Designing an antibody Fv against ribosomal protein uL22

The target is large ribosomal subunit protein uL22 from Bacteria candidate phyla: MQAVAHTKYTRISSKKAVIVADLVRGMSIPEALNTLQFTPKKAARILYKLVHSATSNAISKIGETKLTEDDFIIKEIRVNGGPMIKRNQPRARGRAFLIRKRMSHITVVVETK

The starting Fv, numbered sequentially along its heavy (H:) and light (L:) chains: VH: EVQLVESGGGLVQPGGSLRLSCAASGFTISRRPMHWVRQAPGKGLEWVGWIIPAIGITDYADSVKGRFTISADTSKNTAYLQMNSLRAEDTAVYYCARPFNRDNYWGQGTLVTVSS VL: DIQMTQSPSSLSASVGDRVTITCRASQDIGSLLAWYQQKPGKAPKLLIYSASSLQSGVPSRFSGSGSGTDFTLTISSLQPEDFATYYCQQENSAPYTFGQGTKVEIK

A model of the two together, with the target as the first chain:
Amino acid sequence: MQAVAHTKYTRISSKKAVIVADLVRGMSIPEALNTLQFTPKKAARILYKLVHSATSNAISKIGETKLTEDDFIIKEIRVNGGPMIKRNQPRARGRAFLIRKRMSHITVVVETK
Amino acid sequence: EVQLVESGGGLVQPGGSLRLSCAASGFTISRRPMHWVRQAPGKGLEWVGWIIPAIGITDYADSVKGRFTISADTSKNTAYLQMNSLRAEDTAVYYCARPFNRDNYWGQGTLVTVSS
Amino acid sequence: DIQMTQSPSSLSASVGDRVTITCRASQDIGSLLAWYQQKPGKAPKLLIYSASSLQSGVPSRFSGSGSGTDFTLTISSLQPEDFATYYCQQENSAPYTFGQGTKVEIK
């Protein structure tokens, strides 16, 4: 039994997101959420919400009152690069310069143990 | 069962160095925060610092920053506290811990005495 | 740094008494507070996490309450094994500071 959550066009580089994804890939849901809560990285907040959402989707899809987060494991985390936004941004006392805004598409799959 | 075992404590002169070890069993430390906490004789608990080995994050209390270094050897499932430029006020029992929430485990502690 | 101030620093009580220990944070820490019990010569033992969540294996006579800056540990009916020193710890941000401790002694 699997369930999925994903987010698209998230403002984080895929390189940064993969580092945190590797930290929690394959963990039980309670362990993963605890780890992400205390990891001081932007990607950890993003992944926390996704893991929680995927697990809630799984519990809701099954409809059984006995299943909790303790019954699930992270099956897969995929991090793919999204489009890069390029734009000029004025600097104080200076010339405009090019800013590259990297984005990622992140998918979390959870599964019953 | 989860177990944390500190070792390496002893008597050292001021200005000296000592390395403490925290050997873990029953779990793999690479992806988990590991903390060091100390307690001077007759005093309260003081957080020293922490590491998440897999992503190389460390942080330290101001009282030890620049003198202490936390590291880990994931192949030995062991965390380390390297203590340099030791002072008398560093005399304490040093604990390692897996912190916070449901999976809270502490070692037995190892005594470090800094004295002339 | 967030300072944690416990009150009282010590107390004497009889078996069966209701005991209340308070902890005040110098800044809002939400519910990110833990309570520990420590007996002489032993490592601290977690009692309460997230201000009010009882750790597995801890007797239900222990309870925690509060949020923001003011927190309370309550022992509803003191038992002989509860004579120990109690510490609060904030879990909001490093350095993860402890209160100075409250020693609970038998009267």
């Amino acid at each position: 039994m699997q369930a999925v959550a994903h987010t698209k066009y998230t403002r984080i580089s895929s390189k940064k997101a993969v580092i945190v994804a590797d930290l929690v890939r394959g963990m039980s849901i309670p362990e993963a959420l605890n780890t992400l809560q205390f990891t001081p990285k932007k990607a950890a907040r993003i992944l926390y919400k996704l893991v929680h959402s995927a697990t809630s989707n799984a519990i809701s899809k099954i409809g059984e009152t006995k299943l909790t987060e303790d019954d699930f494991i992270i099956k897969e985390i995929r991090v793919n690069g999204g489009p890069m936004i390029k734009r000029n941004q004025p600097r104080a006392r200076g010339r405009a310069f090019l800013i590259r805004k990297r984005m990622s598409h992140i998918t979390v799959v959870v599964e019953t143990k | 069962e989860v177990q944390l075992v500190e070792s390496g404590g002893g008597l050292v002169q001021p200005g000296g160095s000592l390395r403490l070890s925290c050997a873990a069993s029953g779990f793999t430390i690479s992806r988990r925060p590991m903390h060091w906490v100390r307690q001077a004789p007759g005093k309260g608990l003081e957080w020293v610092g922490w590491i998440i080995p897999a992503i190389g994050i460390t942080d330290y209390a101001d009282s030890v920053k620049g003198r202490f270094t936390i590291s880990a050897d994931t192949s030995k499932n062991t965390a380390y506290l390297q203590m340099n430029s030791l002072r008398a006020e560093d005399t304490a029992v040093y604990y390692c811990a897996r912190p916070f929430n449901r999976d809270n485990y502490w070692g037995q502690g190892t005594l470090v005495t800094v004295s002339s | 740094d967030i300072q944690m101030t416990q009150s009282p620093s010590s107390l004497s009580a009889s078996v069966g008494d209701r005991v209340t220990i308070t902890c005040r944070a110098s800044q809002d820490i939400g519910s990110l507070l833990a309570w520990y019990q420590q007996k002489p010569g032993k490592a601290p033992k977690l009692l309460i996490y997230s201000a009010s969540s009882l750790q597995s294996g801890v007797p239900s006579r222990f309870s925690g309450s509060g949020s923001g800056t003011d927190f309370t540990l309550t022992i509803s009916s003191l038992q002989p094994e509860d004579f120990a020193t109690y510490y609060c710890q904030q879990e909001n941000s490093a350095p993860y500071t402890f209160g100075q401790g409250t020693k609970v002694e038998i009267k």

Every structure and every change in binding here comes from computation, not measurement.

In which direction does methionine in place of L:Leu32, a CDR-L1 residue grazing the target's Gln37, push predicted binding? Upward, and this becomes the parent sequence. Methionine packs against Gln37, probably helped by its longer, flexible side chain.

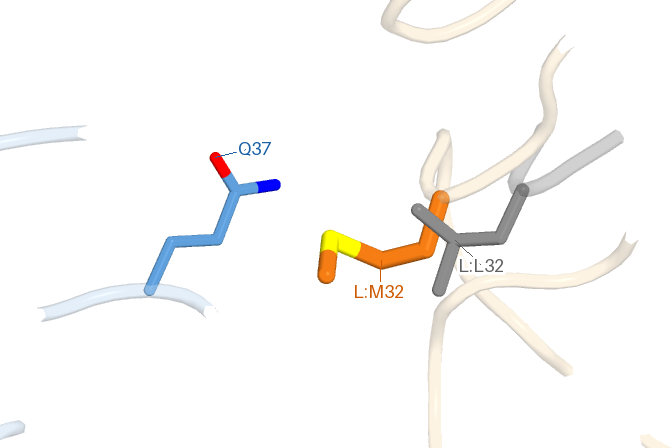
Methionine in place of L:Leu32 near Gln37, with the old side chain gray, the new one orange and target residues blue. Each close-up shows one of several predicted models, with close polar atoms joined by dashes; the discussion ignores those that don't recur across predictions.

How would you characterise leucine in place of both H:Asn104 (CDR-H3, no steady contact) and L:Glu91 (CDR-L3, against the target's Phe38)? Predicted binding improves, and both are kept. The pose shifts and both leucines pack on Phe38, whose ring plausibly prefers nonpolar neighbours.

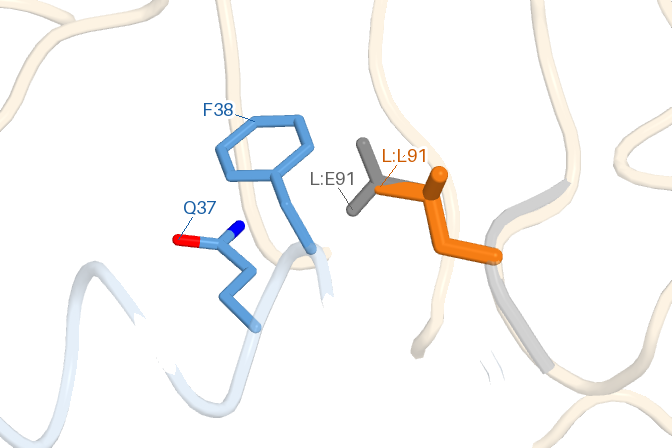
Leucine in place of L:Glu91 near Gln37 and Phe38, with the old binder overlaid on the new pose.

Would threonine in place of H:Asn101 (CDR-H3, brushing Asn34) and serine in place of L:Met32 (now against Arg45) disrupt binding? Yes, severely in the prediction, so the parent sequence stays. Threonine only skims Pro30 and Asn34, while serine, perhaps too short, has no steady contact.

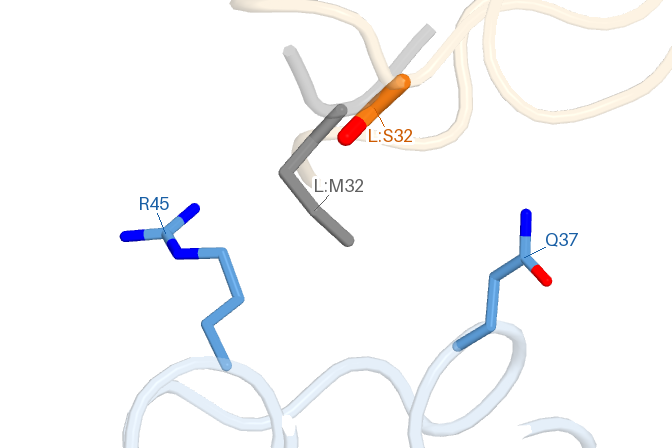
Serine in place of L:Met32 near Gln37 and Arg45.

Does affinity improve with glutamine in place of L:Ser50 (CDR-L2) and threonine in place of L:Asn92 (CDR-L3), which hydrogen-bond to Gln37 and Arg45 respectively? No, predicted affinity is steady, and neither is kept. Glutamine retains the Gln37 bond and packs on Tyr48, while threonine bonds to Arg45 through its own backbone, apparently an even trade.

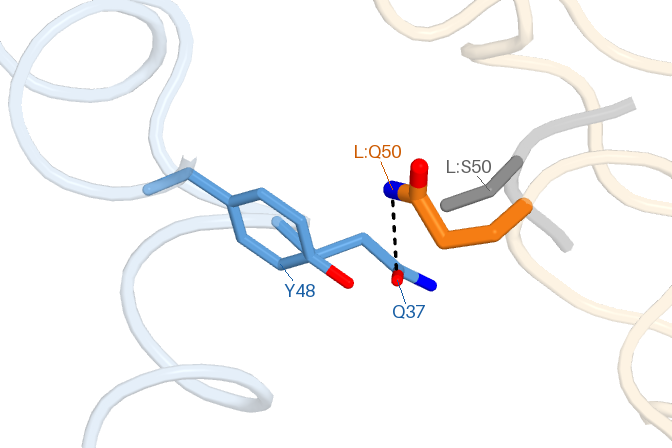
Glutamine in place of L:Ser50 near Gln37 and Tyr48.

Is the grip weakened or strengthened by leucine in place of H:Ile29 (CDR-H1, no steady contact) and tryptophan in place of L:Tyr96 (CDR-L3, touching Phe38 and Pro40 and hydrogen-bonding to the Thr39 backbone)? The modelled grip strengthens, and both join the parent sequence. Leucine stays off the target, tryptophan retains only the Phe38 contact, and H:Arg32 gains a hydrogen bond to Asn34. A broader ring may suit Phe38, but the contacts do not clearly explain the gain.

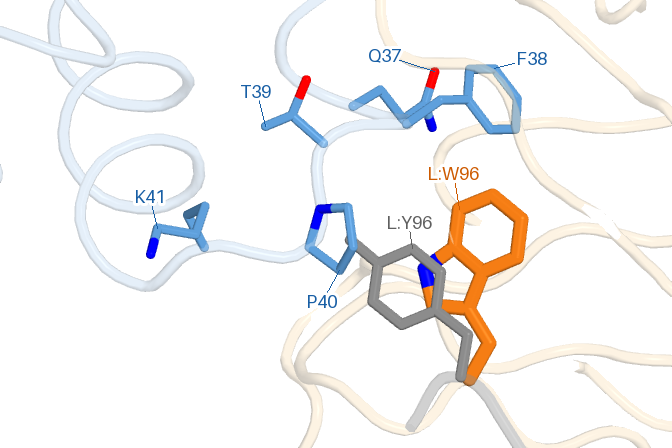
Tryptophan in place of L:Tyr96 near target residues Gln37 to Lys41.

Will binding be worse with serine in place of both H:Arg32 (CDR-H1, salt-bridged to Glu31 and hydrogen-bonded to Asn34 and Thr35) and L:Ala94 (CDR-L3, against Pro40)? No, it is predicted to be about equal, and the parent sequence stands. H:Ser32 bonds only to Thr35, and L:Ser94 hardly reaches Pro40. The salt bridge seems dispensable, though a new backbone bond from H:Arg102 to Asn34 may compensate.

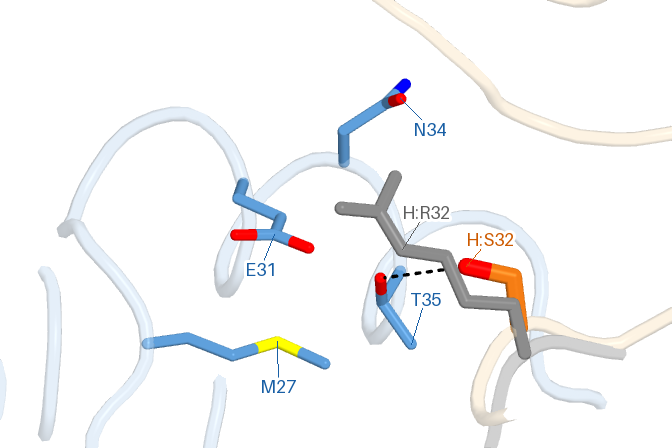
Serine in place of H:Arg32 near Met27, Glu31, Asn34 and Thr35.

Which way does binding move with phenylalanine in place of that same H:Arg32 and aspartate in place of H:Trp50 (CDR-H2, covering Thr39, Pro40 and Lys41)? The prediction stays put, and neither is adopted. Phenylalanine lies against Met27, Glu31 and Thr35, while aspartate just grazes Pro40. New packing may offset the losses, or neither old side chain may be essential.

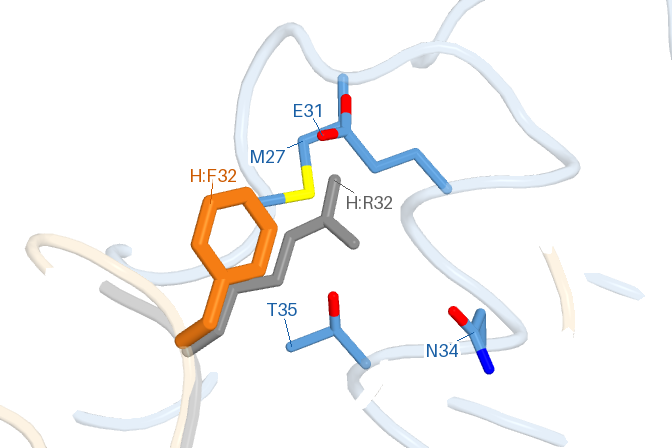
Phenylalanine in place of H:Arg32 near Met27, Glu31, Asn34 and Thr35.

What is the outcome of glutamine in place of H:Arg32, the partner of Glu31, and phenylalanine in place of L:Leu91, which touches Gln37 and Phe38? Predicted binding is essentially unchanged, as is the parent sequence. Glutamine hydrogen-bonds to Glu31 and packs on Thr35, and phenylalanine meets only Gln37. Again, a positive charge facing Glu31 looks optional.

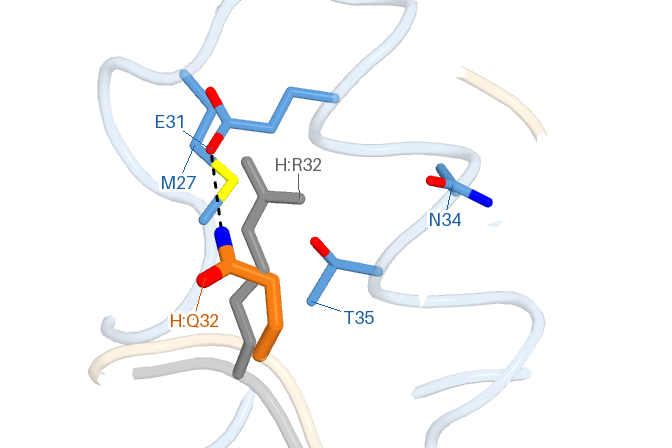
Glutamine in place of H:Arg32 near Met27, Glu31, Asn34 and Thr35.

Would leucine in place of H:Pro99 (CDR-H3, against Asn34 and Phe38), proline in place of H:Asn101 (brushing Asn34), asparagine in place of H:Leu104 and phenylalanine in place of L:Trp96 (both against Phe38) disrupt binding? Yes, predicted binding falls sharply, and all are discarded. No reliable pose emerges, so the new contacts are unknown. Moving a proline may reshape CDR-H3 just as Phe38 loses nonpolar cover.

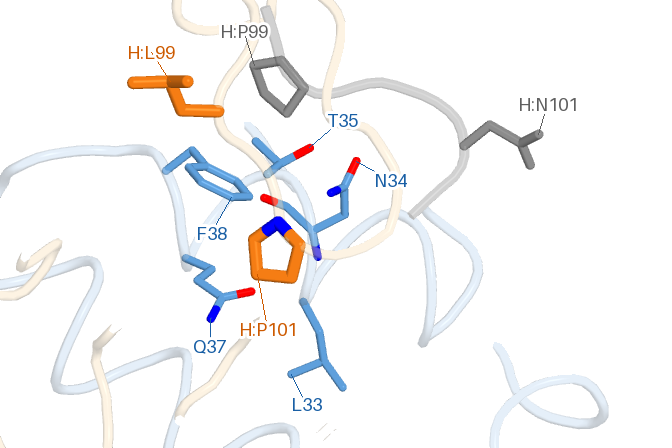
Leucine in place of H:Pro99 and proline in place of H:Asn101, overlaid on the earlier pose near Asn34, Thr35 and Phe38.

Does affinity improve with alanine in place of H:Ile52 (CDR-H2, against Leu23) and glutamate in place of H:Pro99 (against Asn34 and Phe38)? No, predicted affinity drops steeply, and both are rejected. Glutamate hydrogen-bonds to Asn34 and Thr35, but H:Arg32 and the H:Phe100 backbone lose their bonds to Asn34, and alanine scarcely reaches Leu23. Lost packing, a looser loop or a charge beside Phe38 could each contribute.

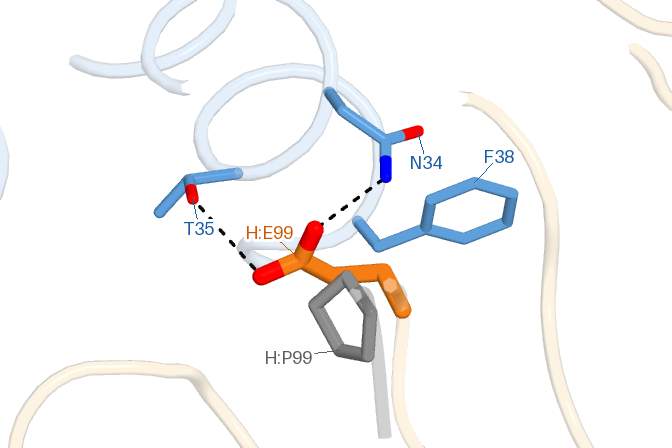
Glutamate in place of H:Pro99 near Asn34, Thr35 and Phe38.

Do arginine in place of H:Asp103 (CDR-H3, bonded through its backbone to Asn34) and leucine in place of L:Asn92 (now only skimming Arg45) weaken or strengthen the grip? Neither, in the prediction, so the parent sequence remains. Leucine packs on Arg45, and arginine keeps the backbone bond, which probably explains why reversing the charge is tolerated.

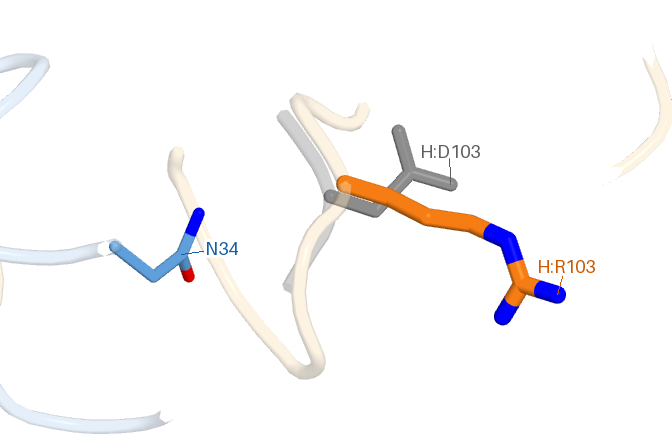
Arginine in place of H:Asp103 near Asn34.

Is a variant with lysine in place of H:Leu104 (against Phe38) and glutamine in place of L:Asn92 (skimming Arg45) going to bind worse? Yes, far worse by prediction, and it is set aside. Its pose is too uncertain to assign contacts. Since L:Asn92 has tolerated other replacements, putting a charge beside Phe38 is the likelier cause.

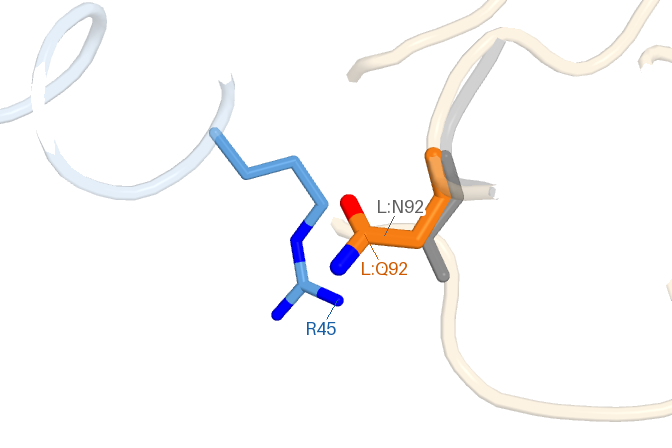
Glutamine in place of L:Asn92 near Arg45, with the variant overlaid on the earlier pose.

In which direction does phenylalanine in place of both H:His35 (CDR-H1, hydrogen-bonded to the Phe38 backbone and touching Pro40) and H:Trp50 (covering Thr39 to Lys41) push predicted binding? Downward, so neither is kept. Both rings touch Pro40, and H:Phe35 packs on Phe38 but cannot make histidine's hydrogen bond. That loss is the main suspect, since even aspartate was tolerated in place of H:Trp50.

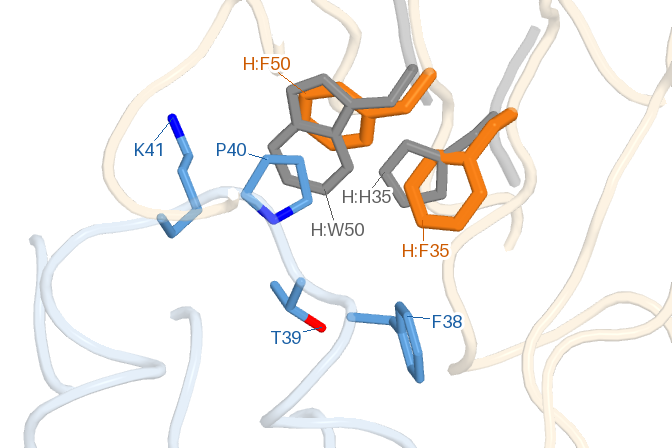
Phenylalanine in place of H:Trp50 and H:His35 near Phe38, Thr39, Pro40 and Lys41.

How would you characterise asparagine in place of H:Arg31 (CDR-H1, hydrogen-bonded to the Leu23 and Arg25 backbones) and glycine in place of L:Leu91 (against Gln37 and Phe38)? Predicted binding is about the same, and the parent sequence holds. Asparagine only brushes Leu23, Met27 and Thr35, and glycine Gln37 and Pro40. L:Leu46 now packs on Phe38, which may partly make up for the losses.

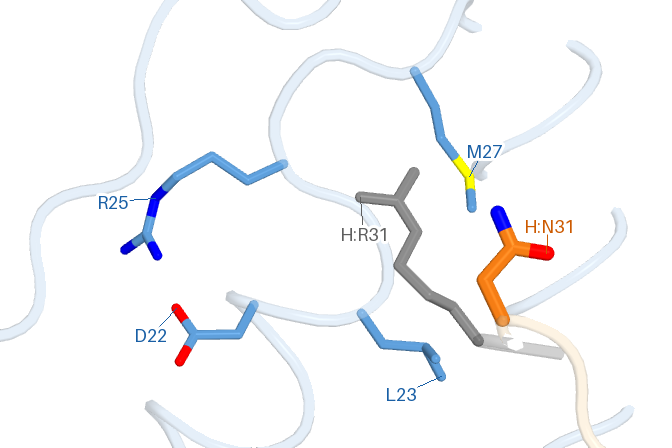
Asparagine in place of H:Arg31 near Asp22, Leu23, Arg25 and Met27.

Would tyrosine in place of H:Trp50 (covering Thr39 to Lys41), histidine in place of H:Phe100 (CDR-H3, backbone bonded to Asn34), phenylalanine in place of L:Met32 (against Gln37) and isoleucine in place of L:Ser50 (hydrogen-bonded to Gln37 and Tyr48) disrupt binding? No, they enhance predicted binding, and all enter the parent sequence. Tyrosine touches Pro40 and histidine keeps the backbone bond. Phenylalanine packs on Arg45, Tyr48 and Lys49, and isoleucine on Gln37 and Tyr48. Covering the tyrosine ring and the hydrocarbon stems of arginine and lysine plausibly helps, though no single replacement can be credited.

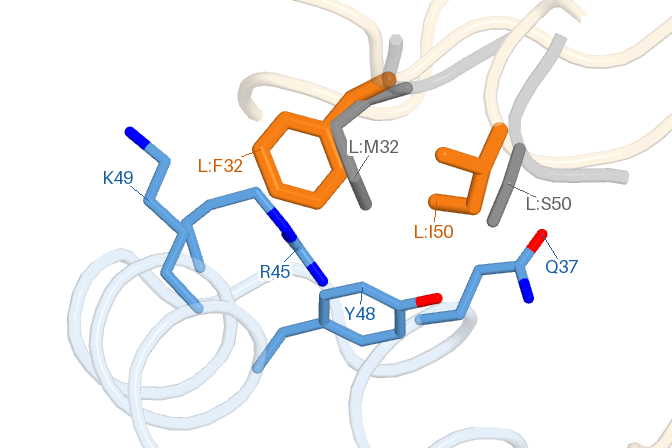
Phenylalanine in place of L:Met32 and isoleucine in place of L:Ser50 near Gln37, Arg45, Tyr48 and Lys49.

Does affinity improve with methionine in place of H:Pro33 (CDR-H1, against Phe38 and Thr39), leucine in place of H:His35 (bonded to the Phe38 backbone), isoleucine in place of H:Arg102 (CDR-H3, against Pro30 and salt-bridged to Asp70) and histidine in place of L:Leu91 (against Phe38)? No, predicted affinity drops heavily, and none is kept. In a shifted pose, methionine touches Phe38, leucine has no steady contact, isoleucine grazes Pro30, and histidine bonds to Asn34 and Gln37. Losing the H:His35 bond and the salt bridge together may be responsible.

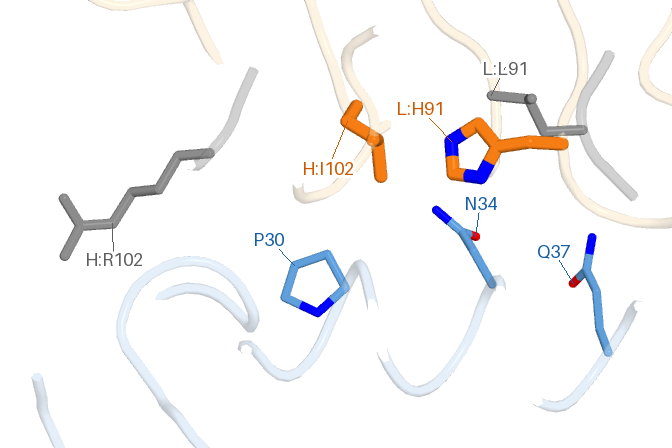
Histidine in place of L:Leu91 and isoleucine in place of H:Arg102 near Pro30, Asn34 and Gln37, with the old binder overlaid on the new pose.

Does leucine alone in place of H:Pro99, which rests against Asn34 and Phe38, weaken or strengthen the grip? It weakens the modelled grip and is dropped. Leucine touches the same residues, but the backbones of H:His100 and H:Asp103 lose their bonds to Asn34. Proline's rigid ring probably holds the loop in position to make them.

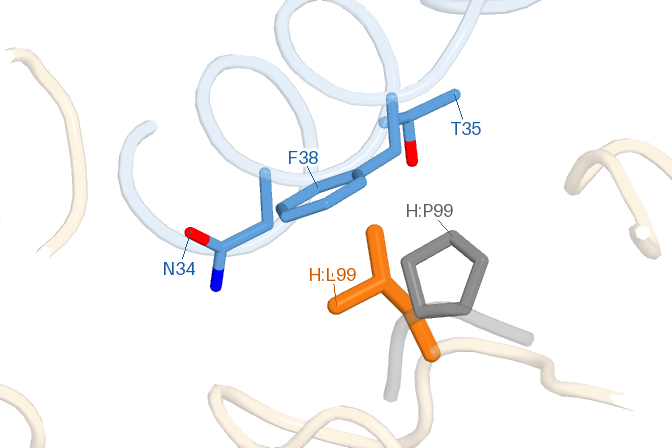
Leucine in place of H:Pro99 near Asn34, Thr35 and Phe38.

The best design, predicted to bind far better than the start and with a confidently modelled interface, is: VH: EVQLVESGGGLVQPGGSLRLSCAASGFTLSRRPMHWVRQAPGKGLEWVGYIIPAIGITDYADSVKGRFTISADTSKNTAYLQMNSLRAEDTAVYYCARPHNRDLYWGQGTLVTVSS VL: DIQMTQSPSSLSASVGDRVTITCRASQDIGSFLAWYQQKPGKAPKLLIYIASSLQSGVPSRFSGSGSGTDFTLTISSLQPEDFATYYCQQLNSAPWTFGQGTKVEIK

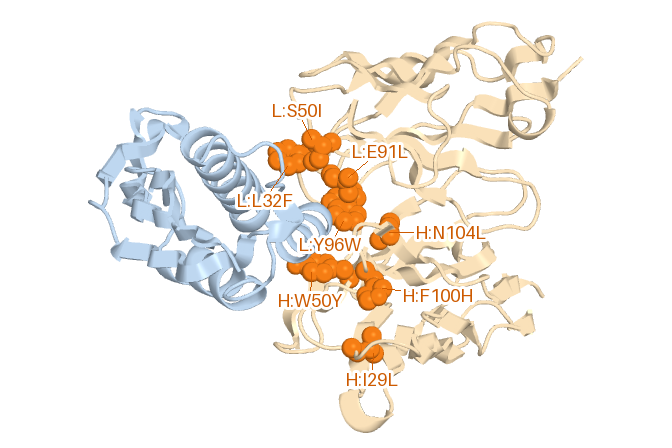
The final complex, with the target pale blue, the binder pale orange and side chains that differ from the start as orange spheres.

The predictions favor a nonpolar enclosure for the target's Phe38, supplied here by H:Pro33, H:Pro99, H:Leu104, L:Leu91 and L:Trp96, with H:His35 hydrogen-bonding to its backbone. They favor proline at H:99, which seems to present the CDR-H3 backbone to Asn34, and bulky nonpolar side chains at L:32 and L:50 against Gln37, Arg45, Tyr48 and Lys49. H:Ile52 against Leu23 and H:Arg102 facing Asp70 look worth retaining, although neither was tested alone. H:31, H:32, H:50, H:103 and L:91 appear more forgiving.

The predictions argue against replacing H:Pro99 and, less directly, against polar or charged side chains at H:104, a small one at L:32, or a residue at H:35 that cannot hydrogen-bond.